The site on bacterial small ribosomal subunit protein bS18 poses a problem of mixed chemistry. Hydrophobic side chains on a helix and its neighbouring loops lie among lysines and arginines, so a binder faces nonpolar surface and positive charge in the same small area. The binder considered here is a helical minibinder of 94 residues. All structures, and every gain, loss or neutral effect described, are computational estimates rather than measurements.

Target sequence: MIKNCPFCQEKDLEINYQDTETLFRFTSGQAKIITPKRTGVCAKHQRQLAKAIKRARVMGLMPFIRK

Starting design: GLSEEIQERIIQLIINFILAYNEGEEEGEPFSPEEFEEFLDLILERLRMEGLSKKARRLVARSVRRILKEHGGKLSPSVMAEVREVVEEVKKAN

Computed backbone of the complex, before any changes:
Amino acid sequence: MIKNCPFCQEKDLEINYQDTETLFRFTSGQAKIITPKRTGVCAKHQRQLAKAIKRARVMGLMPFIRK
Amino acid sequence: GLSEEIQERIIQLIINFILAYNEGEEEGEPFSPEEFEEFLDLILERLRMEGLSKKARRLVARSVRRILKEHGGKLSPSVMAEVREVVEEVKKAN
Repeated sequence: MIKNCPFCQEKDLEINYQDTETLFRFTSGQAKIITPKRTGVCAKHQRQLAKAIKRARVMGLMPFIRK
Repeated sequence: GLSEEIQERIIQLIINFILAYNEGEEEGEPFSPEEFEEFLDLILERLRMEGLSKKARRLVARSVRRILKEHGGKLSPSVMAEVREVVEEVKKAN
């Protein structure tokens, strides 16, 4: 793939819910997941990223959305 | 018996699950049935690693489902009281 998805260039990548430093790069200042149009994340990895972020929130590792 | 630290962990994990569930409902991204089961299993595995018996973990799972069915994802003093009662029943089951 020629797209600039940050995750597509890494072989055997599994997006880890415990790697909050990486996950925080894909959340806004209000802790919302940034849209793929802005991050360039492909649909496959966006689903994995969203799931990992949800897991991290459940485990108390990342904040919930601020309103 | 369960240490106070583990009792607090049970409370925190249940509360976090309820809050995450409510956030999904309010933001229009509810847990899919698969996500619900996966996230619940994640909590139960954490509790297994903390030393909770299978019987106690099943009690937690049933209690989370019951609380969400009866109260939705709204956190209230009555939900907090039910969560604390879950901990007391877990102490008996463990």

The target's helical residues K51, K54, R55, R57, V58 and M59 form the site together with the loop residues Y17, K32, G60, F64 and I65. The binder meets them mainly with its first two helices. Each candidate is compared with the parent, the best design up to that point, and all mutations are in the binder.

If F17L is introduced, the candidate is predicted to match the parent as a binder. F17, in helix 1, only grazes target V58, so its ring may contribute little. The candidate cannot be placed reliably on the target, which leaves the contacts of leucine unknown. The parent stays.

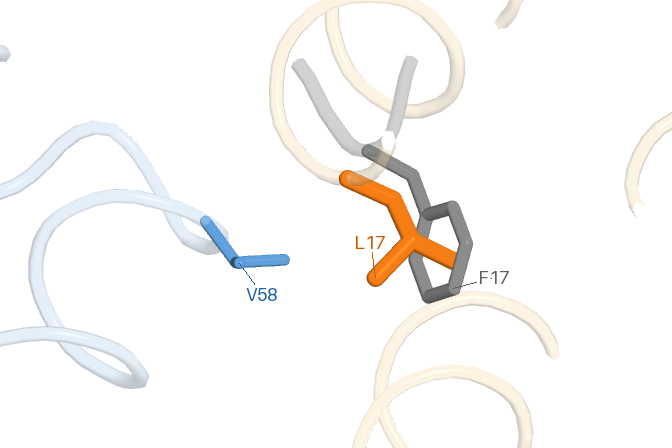
F17L near target V58, with the old side chain in gray, the new one in orange and target residues in blue. Only one of the repeated predictions is pictured each time, with dashes for its possible hydrogen bonds; the description keeps to bonds found in a majority of the models.

The predicted effect of L19R+E38A is that binding becomes neither stronger nor weaker. In the parent, L19 in helix 1 rests against target F64, and E38 in helix 2 forms salt bridges with target K51 and R55. Adding a positive charge and removing a negative one might seem costly against a basic site, and without a dependable pose the tolerance is unexplained. Neither mutation is kept.

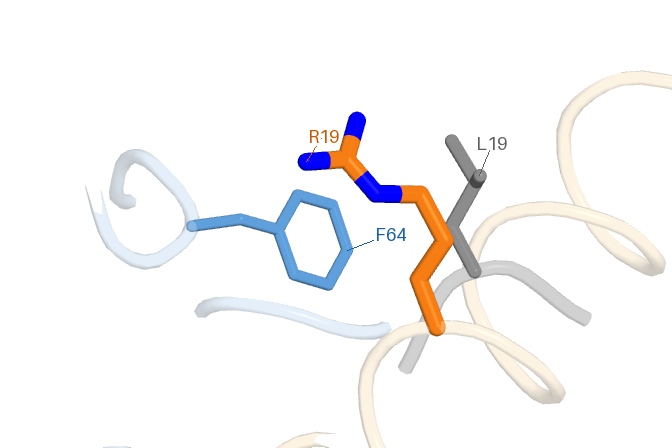
L19R beside target F64.

In the model, F39L makes the binder hold the target more tightly. F39, in helix 2, lies across target K54, R55 and V58, whereas leucine touches only R55. The gain therefore does not come from wider contact. One possibility is that the smaller side chain lets the helices settle together more comfortably while still covering the aliphatic stem of the arginine. This candidate becomes the parent.

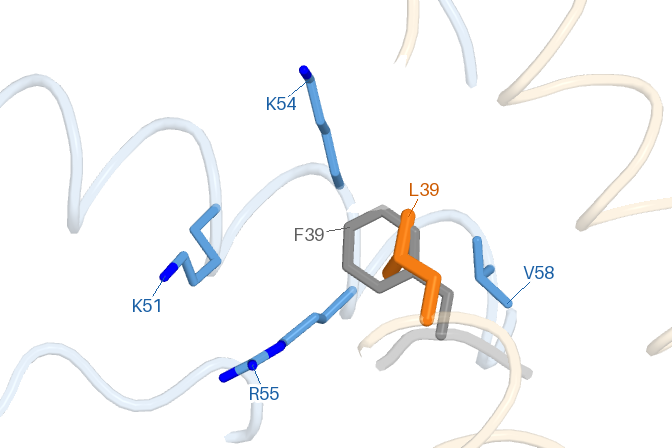
F39L with target K51, K54, R55 and V58.

The binder carrying N16F is predicted to underperform the parent by a wide margin. N16, in helix 1, hydrogen-bonds to the backbone of target V58 and nestles against V58 and F64. The candidate's pose is uncertain, but phenylalanine cannot make that side-chain bond and is much bulkier. Hydrophobic neighbours alone appear to be a poor reason to replace a polar residue, and N16 is retained.

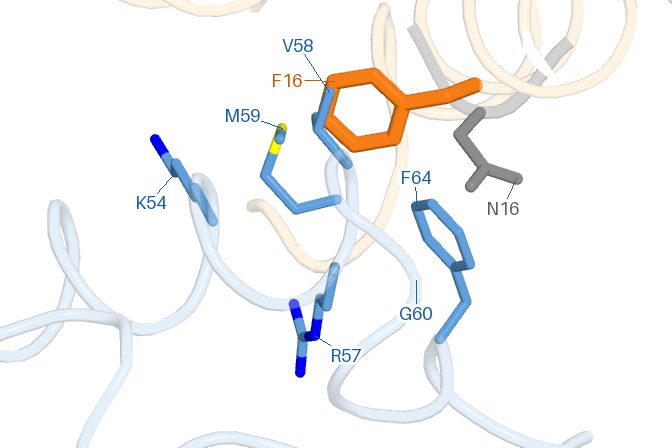
N16F laid onto the parent's pose, among target K54, R57, V58, M59, G60 and F64.

With L13E in place, the parent is expected to remain by far the better binder. L13, in helix 1, makes a hydrophobic contact with target M59. No trustworthy arrangement emerges for the candidate, although a carboxylate would plausibly be costly to bury against methionine, however basic the wider site. The mutation is dropped.

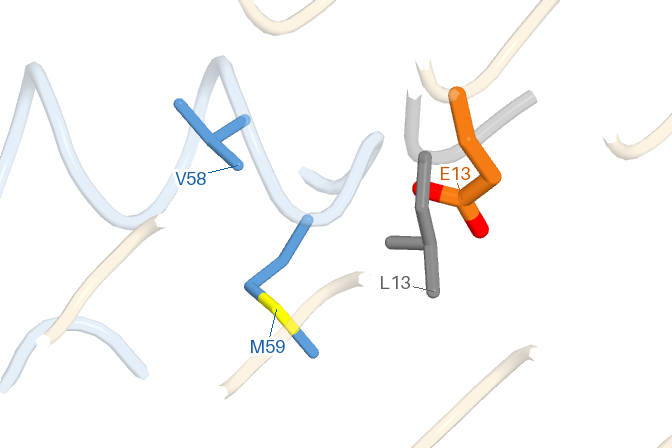
L13E near target V58 and M59.

The computed effect of E38P+I43M is much weaker binding. Both positions are in helix 2, where E38 pairs with target K51 and R55 and I43 touches V58. The new contacts cannot be established. Since the earlier candidate containing E38A was neutral, lost charge seems an insufficient explanation. Proline may distort the helix, or methionine may fit poorly, and the two effects are not separated. The parent is unchanged.

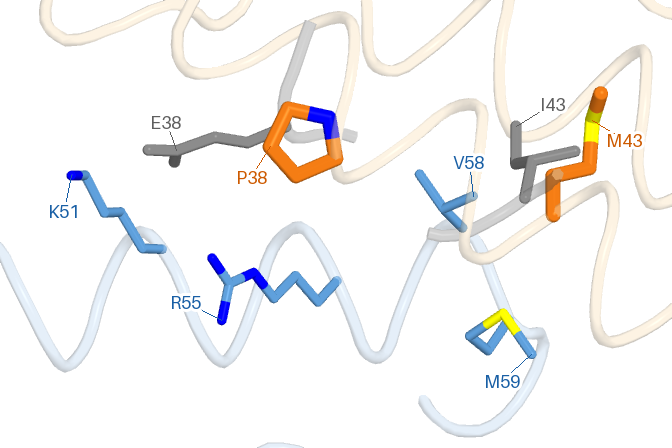
E38P+I43M with target K51, R55, V58 and M59.

L19Q+L40I renders the binder stickier toward the target in the prediction. Q19 lies against target F64 just as leucine did, so that contact does not require a wholly nonpolar side chain. Position 40, in helix 2, has no persistent contact with the target before or after. The contacts do not explain the gain or assign it to either mutation, and both are carried forward.

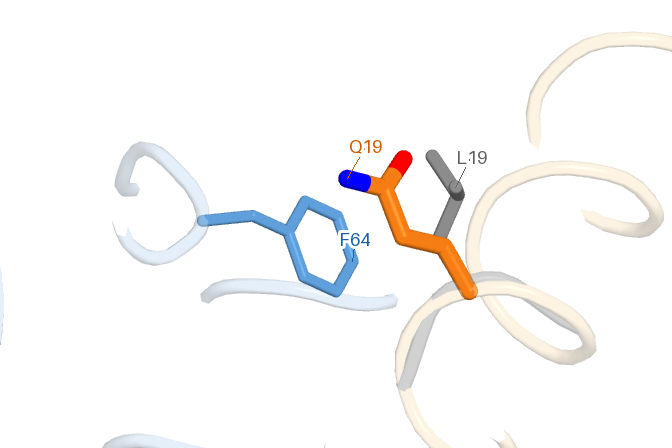
L19Q against target F64.

The candidate bearing N16R+F17N falls far short of the parent in predicted binding. N16 hydrogen-bonds to the backbone of target R57 and V58, while R16 makes neither bond and keeps only the contact with F64. N17 also meets F64, in place of the faint contact between F17 and V58.

The pose shifts as well. Binder L13 moves from target M59 to V58, binder Q19 and A20 leave F64, and binder F31 and L42 pick up K54 and V58, respectively. Together with N16F, this suggests that the asparagine at position 16 sets the register of helix 1, although F17N may share responsibility. Both mutations are discarded.

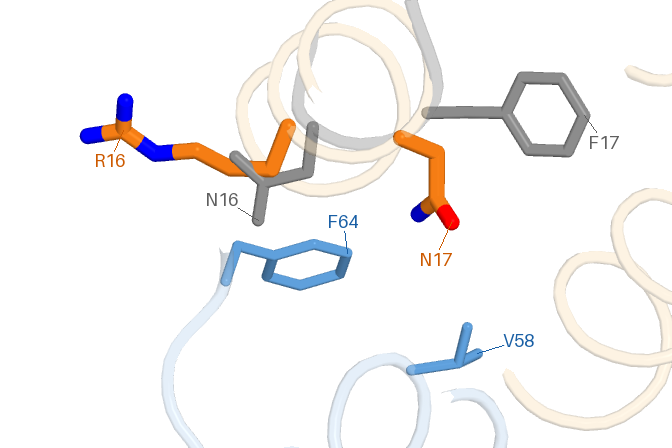
N16R+F17N near target V58 and F64, with the old binder laid onto the new pose.

Should L13V be made, the parent is predicted to be much the stronger binder. Valine preserves hydrophobicity but is shorter than leucine, and the steady contact with target M59 disappears. Taken with L13E, this implies that the position needs both reach and nonpolar character. L13 stays.

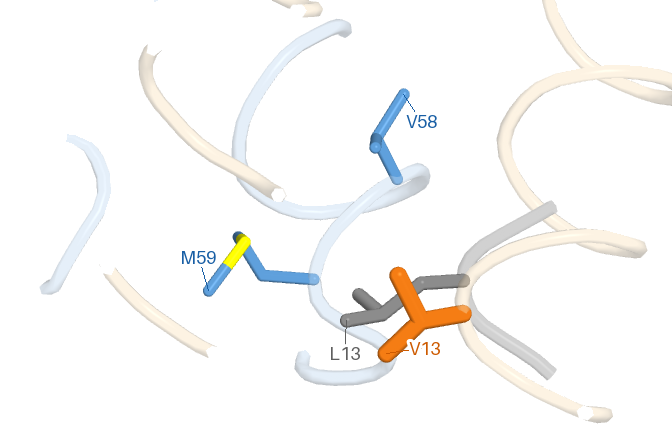
L13V with target V58 and M59.

The expected consequence of E23Q+L39F is a large drop in binding. In helix 1, Q23 preserves the contact with target F64 and the hydrogen bond to the I65 backbone, but loses the salt bridge to R57 and the nonpolar contact with I65. F39 again spans target K54, R55 and V58, an arrangement already found less favorable than that of leucine. Both mutations may contribute, and neither is adopted.

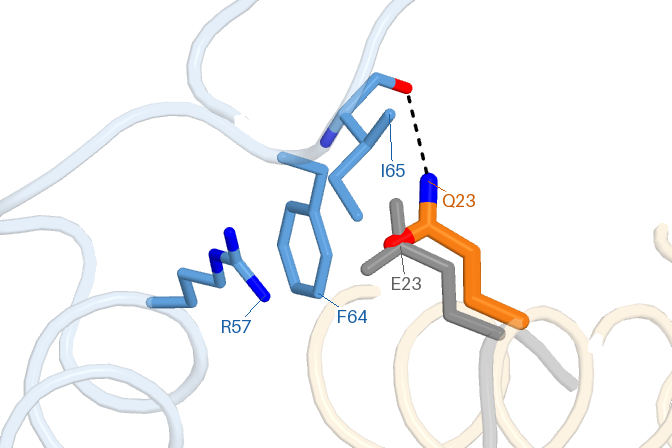
E23Q with target R57, F64 and I65.

As modelled, F17G+E35S loosens the binder's hold on the target. E35, in helix 2, lies along target K54 and forms a salt bridge with it, whereas serine merely brushes K51. G17 remains marginal to V58, but glycine may destabilize helix 1. Binder E27 gains a salt bridge with target R57, and both touches I33 and hydrogen-bonds to its backbone. These gains apparently do not compensate, as binder L13 also parts from M59 and binder A20 from F64. The parent stands.

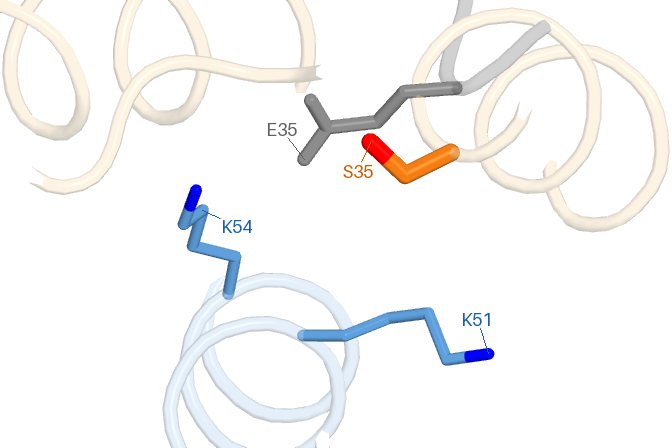
E35S near target K51 and K54.

The binder carrying A20V is computed to outperform the parent. A20, in helix 1, reaches only target F64, while valine contacts K54, R57, V58 and F64. Its two additional methyl groups probably fill space between the hydrophobic residues and the stems of the basic ones. The candidate becomes the new parent.

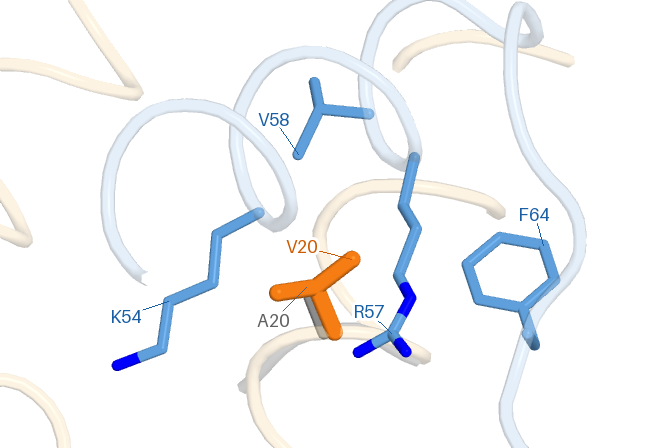
A20V among target K54, R57, V58 and F64.

If G24Q is made, the parent is predicted to bind far better than the candidate. G24, in helix 1, has no regular contact with the target. Glutamine reaches target K54, while binder V20 loses contact with R57. Crowding near K54 is conceivable, but these small changes do not clearly account for so large a loss. Glycine is retained.

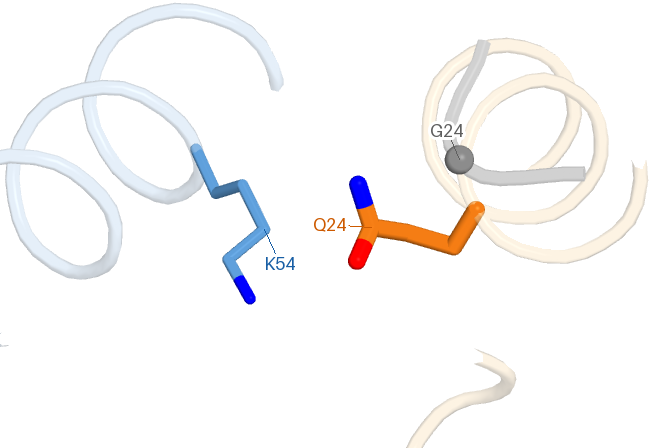
G24Q beside target K54.

The predicted effect of F31L+K69R is stronger binding. F31, in the loop between helices 1 and 2, scarcely meets target K54, whereas leucine settles against it. Binder L39 gains target V58, and V20 again loses R57, so that contact appears dispensable. Position 69, in helix 3, stays clear of the interface. F31L is the more direct explanation, though it is not tested alone, and both mutations pass into the parent.

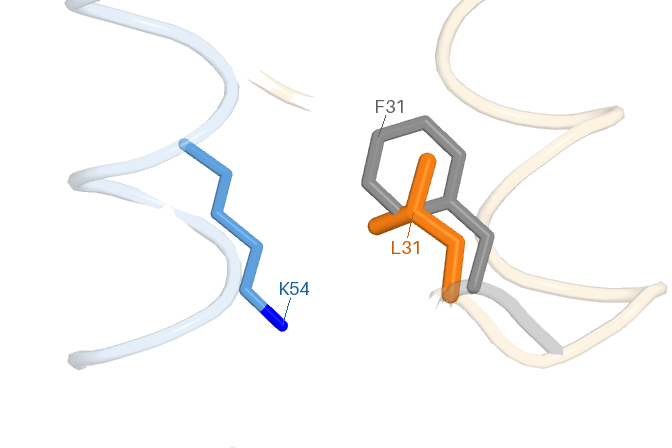
F31L at target K54.

G24Q+K74D leaves the modelled binder no more or less adherent to the target. Q24 again contacts target K54, binder L31 loses that contact, and V20 regains R57. Position 74, in a loop, makes no lasting contact as either residue. Positions 24 and 31 may compete for the same lysine, and the smaller L31 may accommodate glutamine better than F31 did. However, K69R and K74D also distinguish this candidate from the earlier G24Q one, so the cause remains open. The parent is kept.

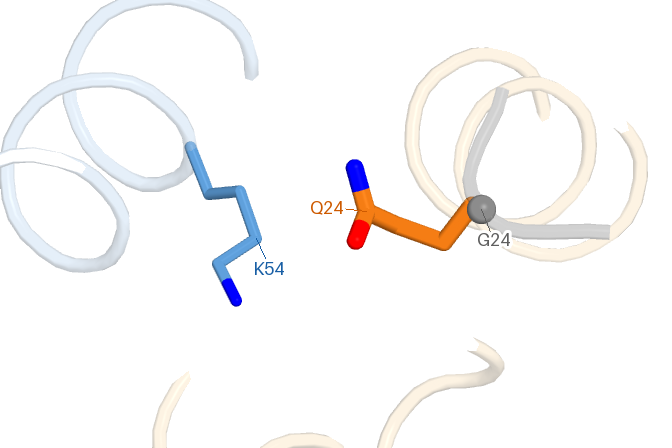
G24Q and target K54.

The candidate with L44A is expected to bind about as well as the parent. Although position 44 is in helix 2, neither leucine nor alanine engages the target consistently, which fits a neutral result. The mutation is not carried forward.

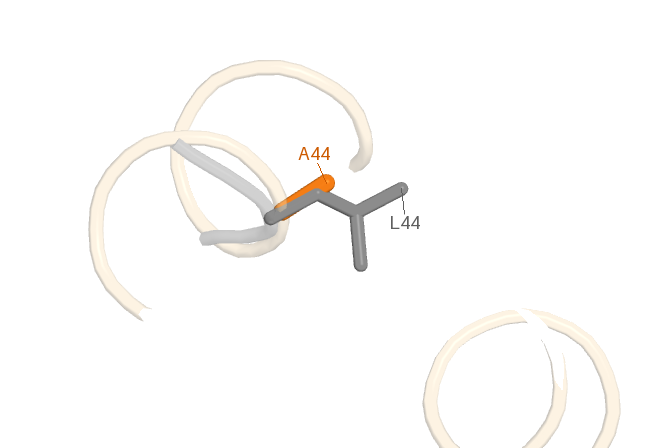
L44A, with no target residue close enough to be drawn.

If E27D is introduced, the parent is predicted to remain the better binder. E27, in helix 1, forms a salt bridge with target K32 and lies against I65. Aspartate has the same charge but is one methylene shorter, and it loses the bridge and only skims I65. Reach therefore seems to matter alongside charge, and E27 is retained.

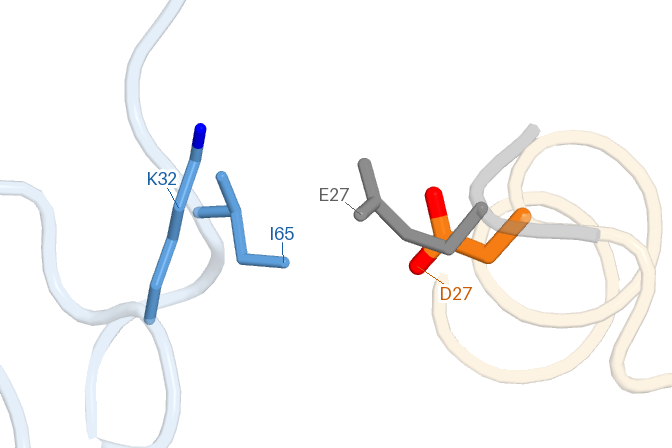
E27D with target K32 and I65.

The best design overall combines L19Q, A20V, F31L, F39L, L40I and K69R. It is predicted to bind far better than the starting design, and its interface is modelled with confidence.

Final design: GLSEEIQERIIQLIINFIQVYNEGEEEGEPLSPEEFEELIDLILERLRMEGLSKKARRLVARSVRRILREHGGKLSPSVMAEVREVVEEVKKAN

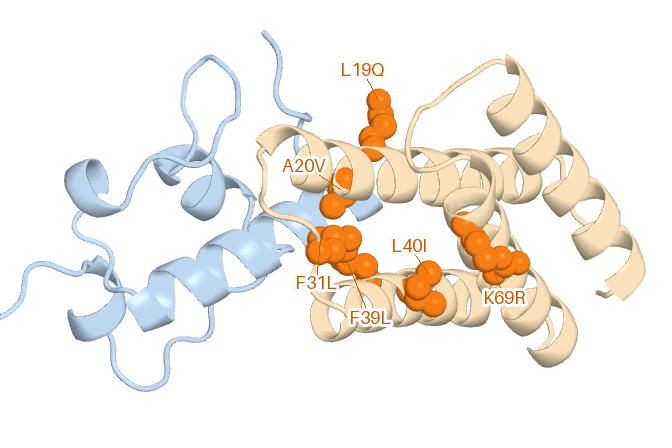
The whole final complex, with the target in pale blue, the binder in pale orange and side chains that differ from the start as orange spheres.

For this target, the predictions favor moderately sized aliphatic side chains over the hydrophobic patch and the stems of the adjacent basic residues. Binder L13 reaches target M59, V20 fits among K54, V58 and F64, L39 covers R55 and V58, and L31 lies along K54. Binder L42, I43 and R46 complete the surface over target Y17, R55, V58 and M59, although none is varied alone.

Among polar residues, the predictions favor a compact asparagine at binder position 16 to bond with the backbone of target R57 and V58, and they accept glutamine at 19 against F64. Glutamates at binder positions 23, 27 and 35 pair with target R57, K32 and K54, respectively, with the most direct support for E27. The pairing of binder E38 with target K51 appears less essential.

The predictions disfavor a shorter or charged residue at binder position 13, bulky replacements at 16, aspartate at 27 and phenylalanine at 39. Proline or glycine substitutions in the interface helices are suspect, though seen only alongside other mutations, and enlarging position 24 offers no predicted benefit and can be very costly.